# Nanobody variants against anti-sigma F factor

Target, anti-sigma F factor: MHNEMKSSFLAKSENVIYARTIAVGFLLNLNLEMGVLNEIKTVISEAVTNAIVHGYGSDPSEWVHLNMKYDDEAIEMEVIDYGIGIEDVEKAKEPLYSTKVDEERAGLGFTIMEVFTDRLDVISSLGRGTTVKMKKKYYAK

Starting nanobody (both chains numbered sequentially): QVQLVESGGGLVQAGGSLRLSCAASGSNLYENVTGWYRQAPGKQRELVAAIFGDRPLEYADSVKGRFTLSRDNAKNTVYLQMNSLKPEDTAVYYCNVFEGIDYWGQGTQVTVSS

Computed backbone of the complex, before any changes:
């Protein structure tokens, strides 16, 4: 079993809901347990929100890319922005770092992605944008 | 629109217990990351505890073993059981849910006297 999709949408907050919706629709044939689907919705929301808010400063003229694929063993998810990037990826992953420096929120984003997936790769540098790659194994019933 | 209503704060002596409640409308707390943050005077708001579904995600080191998250999905409510309270736990406690953006309650004051 194999499928793949690529999508792009403007960096608008309403498109976080759109991203969650298309992800669930793309995964329908896998018959995932609701808990697994909710975990996937959550990591996509975190990654897309990071791209919109951190990457682009909520500039609605910019584009976020959500790519997904699956086979018989795993789901792969990729969120790409071409925004400001992250200077220190390892520091940004620390759970308490973001909650102490960000007045809105950001404290659990990468923590959630690490906890809910089997692999998290963050590729970023200042001025070059950010690519968040996630892999989640699943077990068909 | 999402609304969060905290309750259960108050004045308690050191060593005592309180249970905070956060009831939500406009958001299903079970399907979203939900948590408690606190802010003491002159300090930044900090994470206390977070939960997703039935899965606790994080407890601050300063509260591990003393504070416990739980939930009642029928009431769309998350609880923070705070045991063995210390004066250092004195703060305004805020409920939070992340659903595309962060939503916050108005906060409930917890004061722990020595």

All structures and binding effects described here were computed, not measured.

## Phe52Met and Phe98Ala

The binder's Phe52 (CDR2) lay against target Asn38, Glu39 and Phe116, and Phe98 (CDR3) against target Ser45, Glu46 and Arg105. The variant was predicted to enhance affinity and became the reference, the base for subsequent swaps until displaced.

Met52 touched target Asn38, Thr42 and Phe116, while Ala98 only grazed Glu46. Binder Arg55 gained contact with target Val115, and binder Glu58 with Leu108. Flexible methionine may have fitted better, or losing bulk at 98 may have helped.

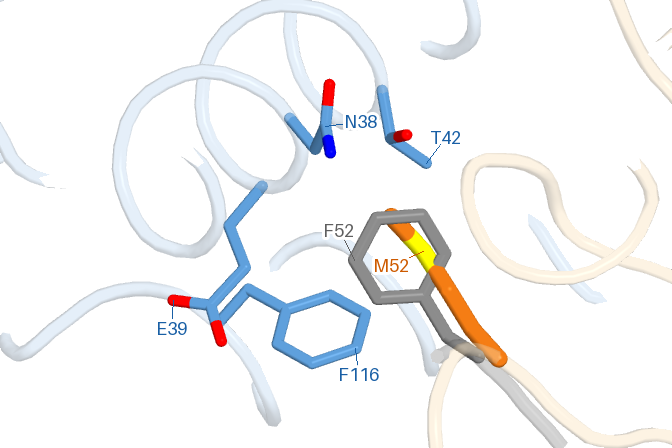
Phe52Met, with the old side chain gray, the new one orange, and target Asn38, Glu39, Thr42 and Phe116 blue. The close-ups each come from a single predicted structure, whose polar contacts are dashed; the description keeps to bonds found in a majority of the models.

## Leu57Ile and Glu99Gln

Leu57 (CDR2) rested on target Phe116, and Glu99 (CDR3) brushed target Arg20. After these swaps, the binder was expected to bind far more loosely. No reliable pose emerged. Branching nearer the backbone at 57, or lost charge at 99, could have been responsible.

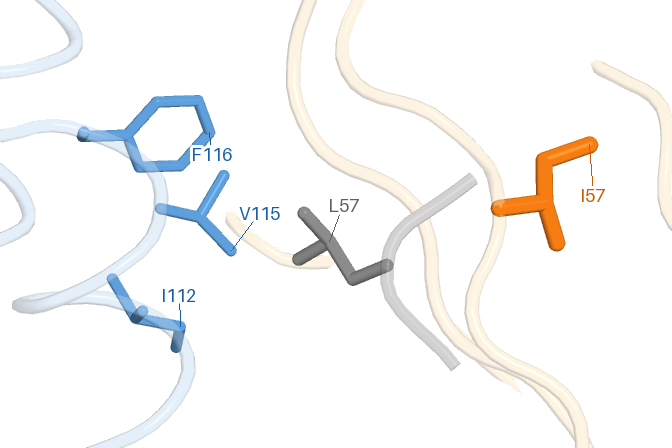
Leu57Ile laid onto the reference pose, beside target Ile112, Val115 and Phe116.

## Met52Gln and Tyr59Phe

Met52 contacted target Asn38, Thr42 and Phe116; Tyr59 (CDR2) had no lasting partner. Against the reference, this variant lost on predicted binding. Gln52 hydrogen-bonded to Thr42 and kept Phe116 but left Asn38, while Phe59 stayed unengaged. A polar amide probably suited the aromatic neighbor less than methionine did.

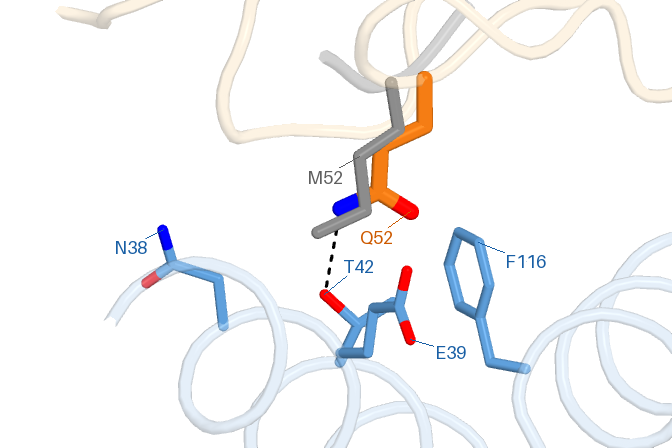
Met52Gln with target Asn38, Glu39, Thr42 and Phe116.

## Leu57Ile and Glu99Lys

Leu57 again gave up its place on target Phe116, and Glu99 its light touch on Arg20. Modelled affinity declined sharply, with no dependable pose. Lysine might have been repelled by Arg20, although Ile57 was common to both poor variants at these positions.

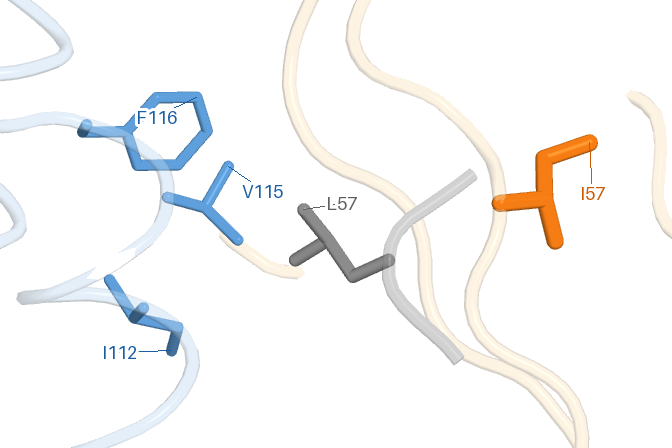
Leu57Ile superimposed on the reference pose, near target Ile112, Val115 and Phe116.

## Glu58Asp and Gly100Glu

Glu58 (CDR2) leaned on target Leu108, and Gly100 (CDR3) skimmed target Val16, Arg20, Ser45 and Thr49. The resulting nanobody was computed to be a much looser binder than the reference and could not be placed with confidence. The space around glycine may have been too narrow for glutamate.

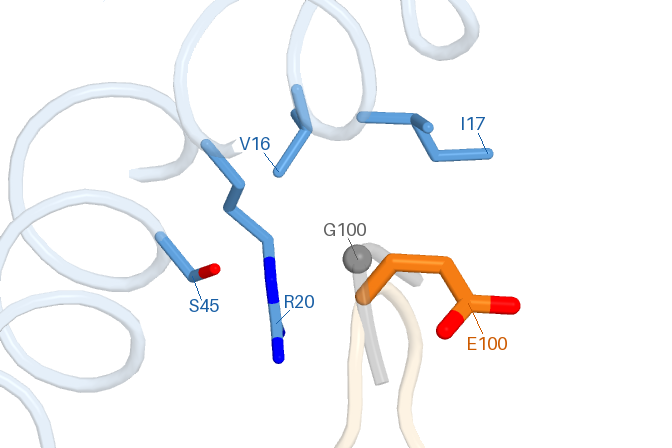
Gly100Glu with target Val16, Ile17, Arg20 and Ser45.

## Met52Thr and Glu58Tyr

Met52 spanned target Asn38, Thr42 and Phe116, while Glu58 met Leu108. The variant was predicted to lower affinity.

The pose shifted: Thr52 retained only Phe116, and Tyr58 grazed target Leu96. Binder Arg55 moved from Val115 to Phe116, Glu31 formed a salt bridge with target Lys41, and Ala50 reached Leu108. These gains apparently did not compensate, perhaps because threonine lacked methionine's reach.

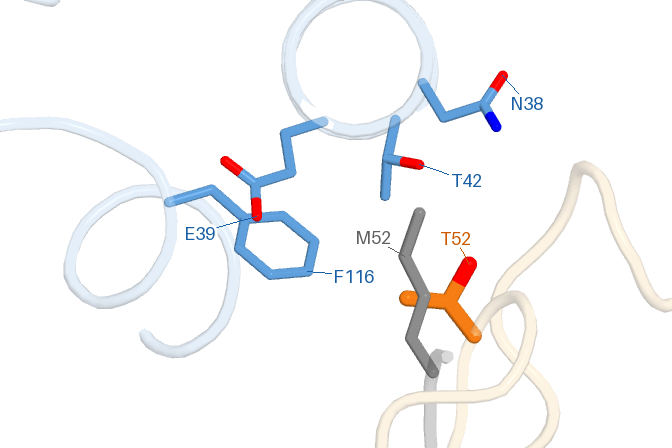
Met52Thr with target Asn38, Glu39, Thr42 and Phe116.

## Glu31Val and Arg55Ile

Glu31 (CDR1) sat against target Asn38, and Arg55 (CDR2) against target Val115. After the swaps, predicted binding was far looser, and no credible pose remained. Both exchanged a flexible, charged side chain for a branched hydrophobic one, possibly a poor match for partly exposed sites.

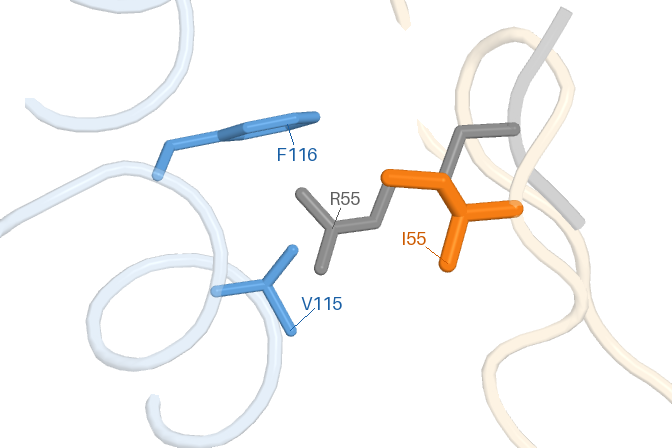
Arg55Ile with target Val115 and Phe116.

## Asn32Trp and Gly100Leu

Asn32 (CDR1) and Gly100 both lay just within reach of target Arg20, with Gly100 also near Val16, Ser45 and Thr49. The variant lost heavily to the reference on modelled binding. Its placement was uncertain, but two larger side chains could have crowded this patch.

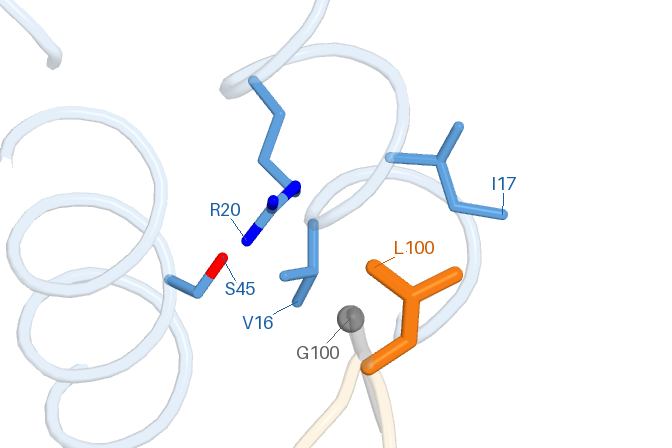
Gly100Leu with target Val16, Ile17, Arg20 and Ser45.

## Glu31His and Asp102Leu

Glu31 touched target Asn38, whereas Asp102 (CDR3) held no persistent contact in the reference. Computed affinity fell steeply, without a trustworthy pose. Both swaps removed negative charge, and Asp102 had paired with target Arg105 in the starting design, so electrostatics may have contributed.

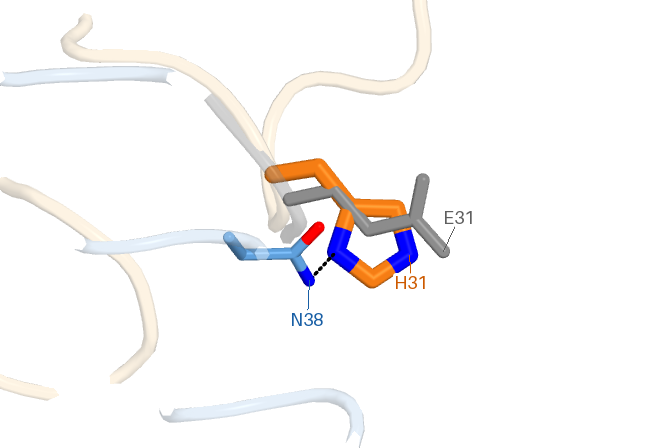
Glu31His beside target Asn38.

## Asn32Asp and Glu99Asn

Both original residues brushed target Arg20. This nanobody was predicted to be a looser binder than the reference. Asn99 hydrogen-bonded to Arg20, but Asp32 found no stable partner, and binder Arg55 and Glu58 lost target Val115 and Leu108. One new hydrogen bond seemingly did not offset the lost packing.

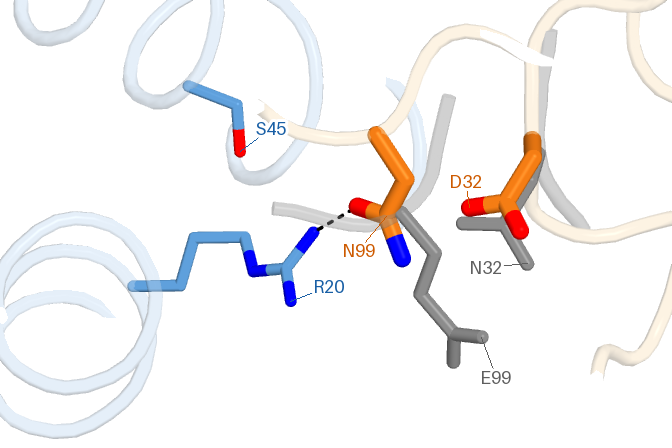
Glu99Asn and Asn32Asp with target Arg20 and Ser45.

## Tyr59Asn and Gly100Leu

Tyr59 had no regular target contact, while Gly100 lay close to target Val16, Arg20, Ser45 and Thr49. The variant was predicted to lower affinity greatly and yielded no convincing pose. A second large loss with Leu100 suggested crowding there, though Asn59 could also have mattered.

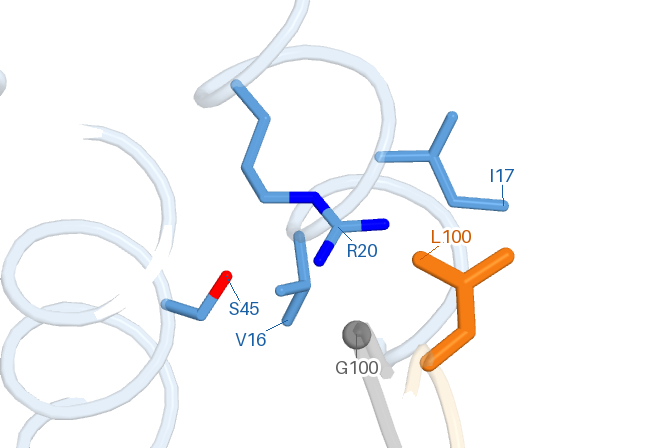
Gly100Leu among target Val16, Ile17, Arg20 and Ser45.

## Leu57Lys and Ile101Glu

Leu57 lay on target Phe116, and Ile101 (CDR3) grazed target Ser13. After these swaps, the binder was expected to bind much more loosely, and its pose was unresolved. Placing a charge against a hydrophobic patch at 57 was a plausible cost.

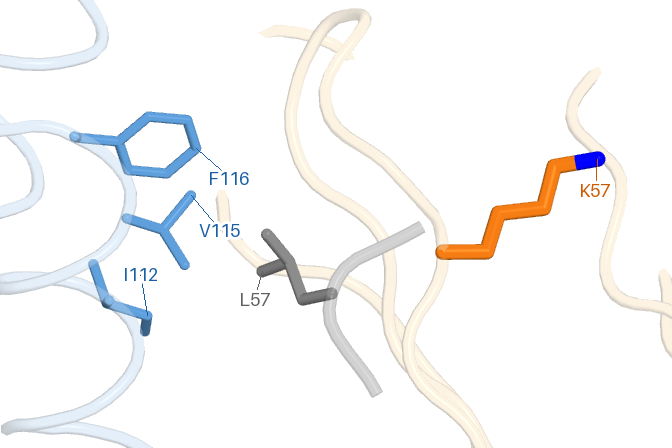
Leu57Lys laid onto the reference pose, facing target Ile112, Val115 and Phe116.

## Asn32Ala and Tyr59Met

Asn32 lightly touched target Arg20, and Tyr59 had no consistent partner. The variant lost to the reference on computed binding.

Neither new residue engaged the target steadily, and the pose moved. Binder Arg55 gained a salt bridge to target Glu39, Gly100 a backbone hydrogen bond to Thr49, and Asp102 a hydrogen bond to the Ala106 backbone, while Glu58 left Leu108. These contacts did not readily explain the loss.

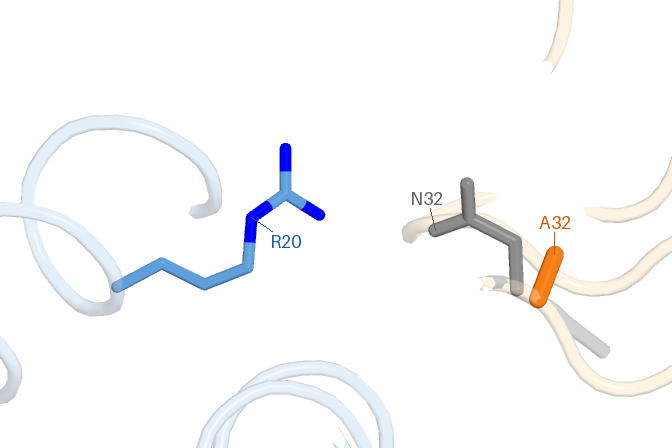
Asn32Ala beside target Arg20.

## Ala98Asp and Gly100Asp

Ala98 just reached target Glu46, and Gly100 skimmed Val16, Arg20, Ser45 and Thr49. Predicted affinity dropped markedly, and no pose was dependable. Asp98 may have repelled Glu46, while Asp100 added a side chain where glutamate and leucine had also accompanied large losses.

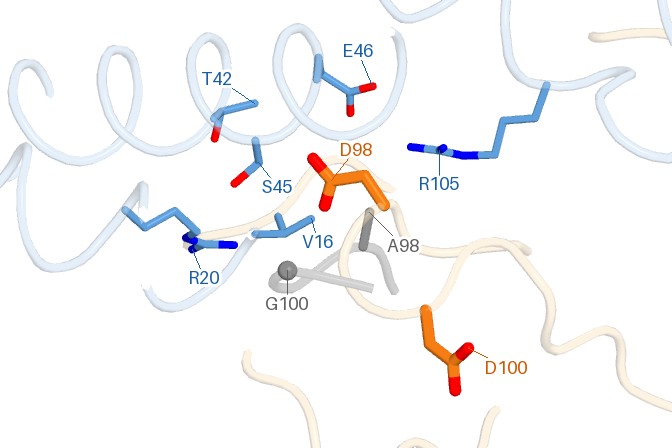
Ala98Asp and Gly100Asp with target Val16, Arg20, Thr42, Ser45, Glu46 and Arg105.

## Pro56Ile and Glu58Ala

Pro56 (CDR2) made no sustained contact, and Glu58 rested against target Leu108. This nanobody was computed to be a tighter binder and became the reference.

Ile56 likewise had no steady partner, and Ala58 only brushed target Leu96 and Leu108. Removing a charge beside these leucines without adding bulk may have helped, as might releasing proline's backbone constraint.

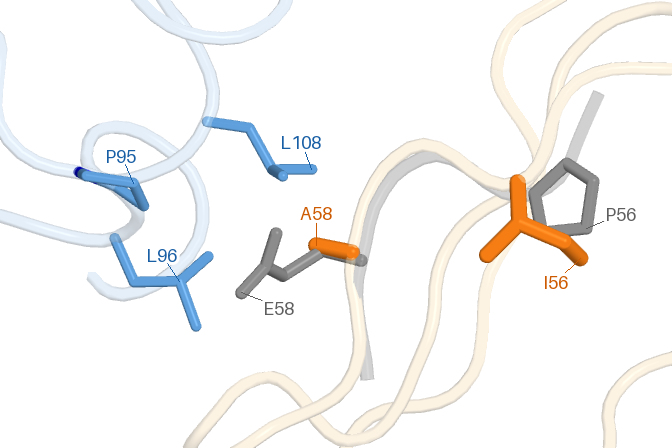
Glu58Ala and Pro56Ile with target Pro95, Leu96 and Leu108.

## Glu31Asp and Arg55Lys

Glu31 contacted target Asn38. Arg55 lay against target Val115 and now also hydrogen-bonded to its backbone. The variant was predicted to enhance affinity and became the reference.

Asp31 kept Asn38, Lys55 kept Val115 without the hydrogen bond, and binder Leu57 gained target Ile112. Both swaps preserved charge in a smaller side chain, perhaps letting Leu57 settle closer.

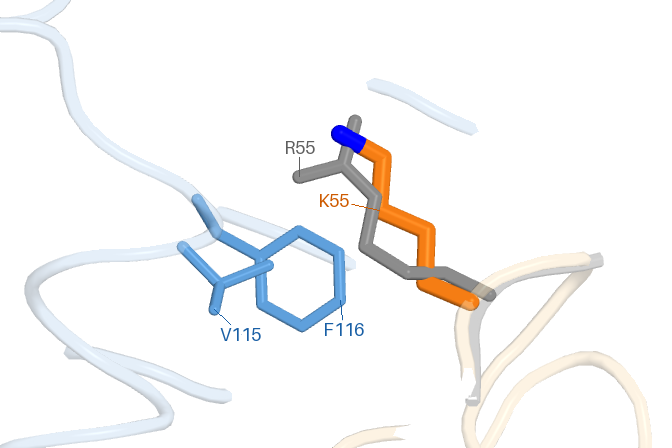
Arg55Lys with target Val115 and Phe116.

## Lys55Arg and Leu57Thr

Lys55 touched target Val115, and Leu57 nestled among target Ile112, Val115 and Phe116. After the swaps, modelled binding was far looser, with no reliable pose. Arg55 had been tolerated earlier, so the shorter, more polar Thr57 was the likelier cause.

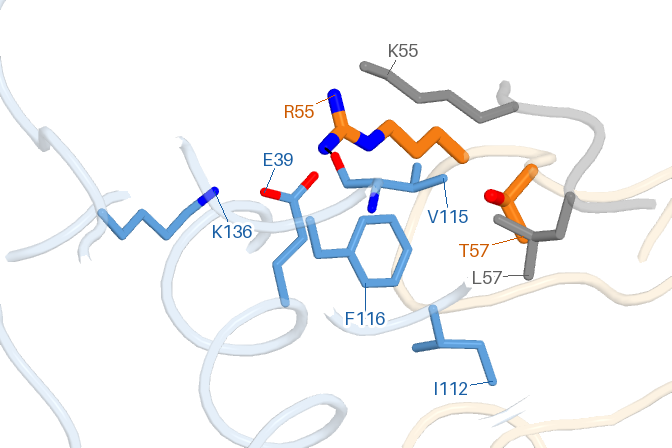
Leu57Thr and Lys55Arg with target Glu39, Ile112, Val115, Phe116 and Lys136.

## What the predictions favored

The best design carried Glu31Asp, Phe52Met, Arg55Lys, Pro56Ile, Glu58Ala and Phe98Ala. It was predicted to bind far better than the start, with moderate confidence in its interface.

Final nanobody: QVQLVESGGGLVQAGGSLRLSCAASGSNLYDNVTGWYRQAPGKQRELVAAIMGDKILAYADSVKGRFTLSRDNAKNTVYLQMNSLKPEDTAVYYCNVAEGIDYWGQGTQVTVSS

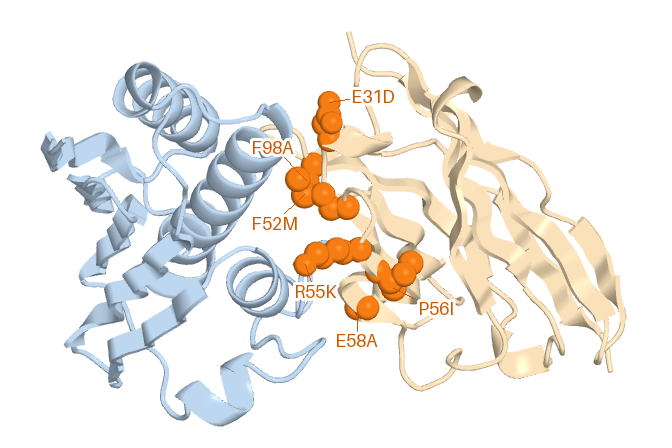
The final complex, with the target pale blue, the binder pale orange and the changed side chains as orange spheres.

The predictions favored hydrophobic coverage of the target's helical Leu108, Ile112, Val115 and Phe116. Binder Leu57 contacted the last three, supported by Val33 on Ile112 and by Leu47 and Ala50 on Leu108. Flexible, nonpolar Met52 linked Phe116 to target Asn38, Glu39 and Thr42.

Polar binder residues completed the interface: Asp31 at target Asn38, Lys55 at Val115, Gln44 at Val101, and Tyr37 at Glu104. Binder Arg45 and Asp102 formed salt bridges with target Glu104 and Arg105, respectively.

Because every swap came paired, preferences at single positions remained inferences. The predictions favored keeping leucine at 57, glycine at 100, an acid at 31 and a base at 55, with alanine at 58 and 98. They disfavored polar replacements at 52, any tested substitute at 57 or 100, and trading packing for extra hydrogen bonds or salt bridges.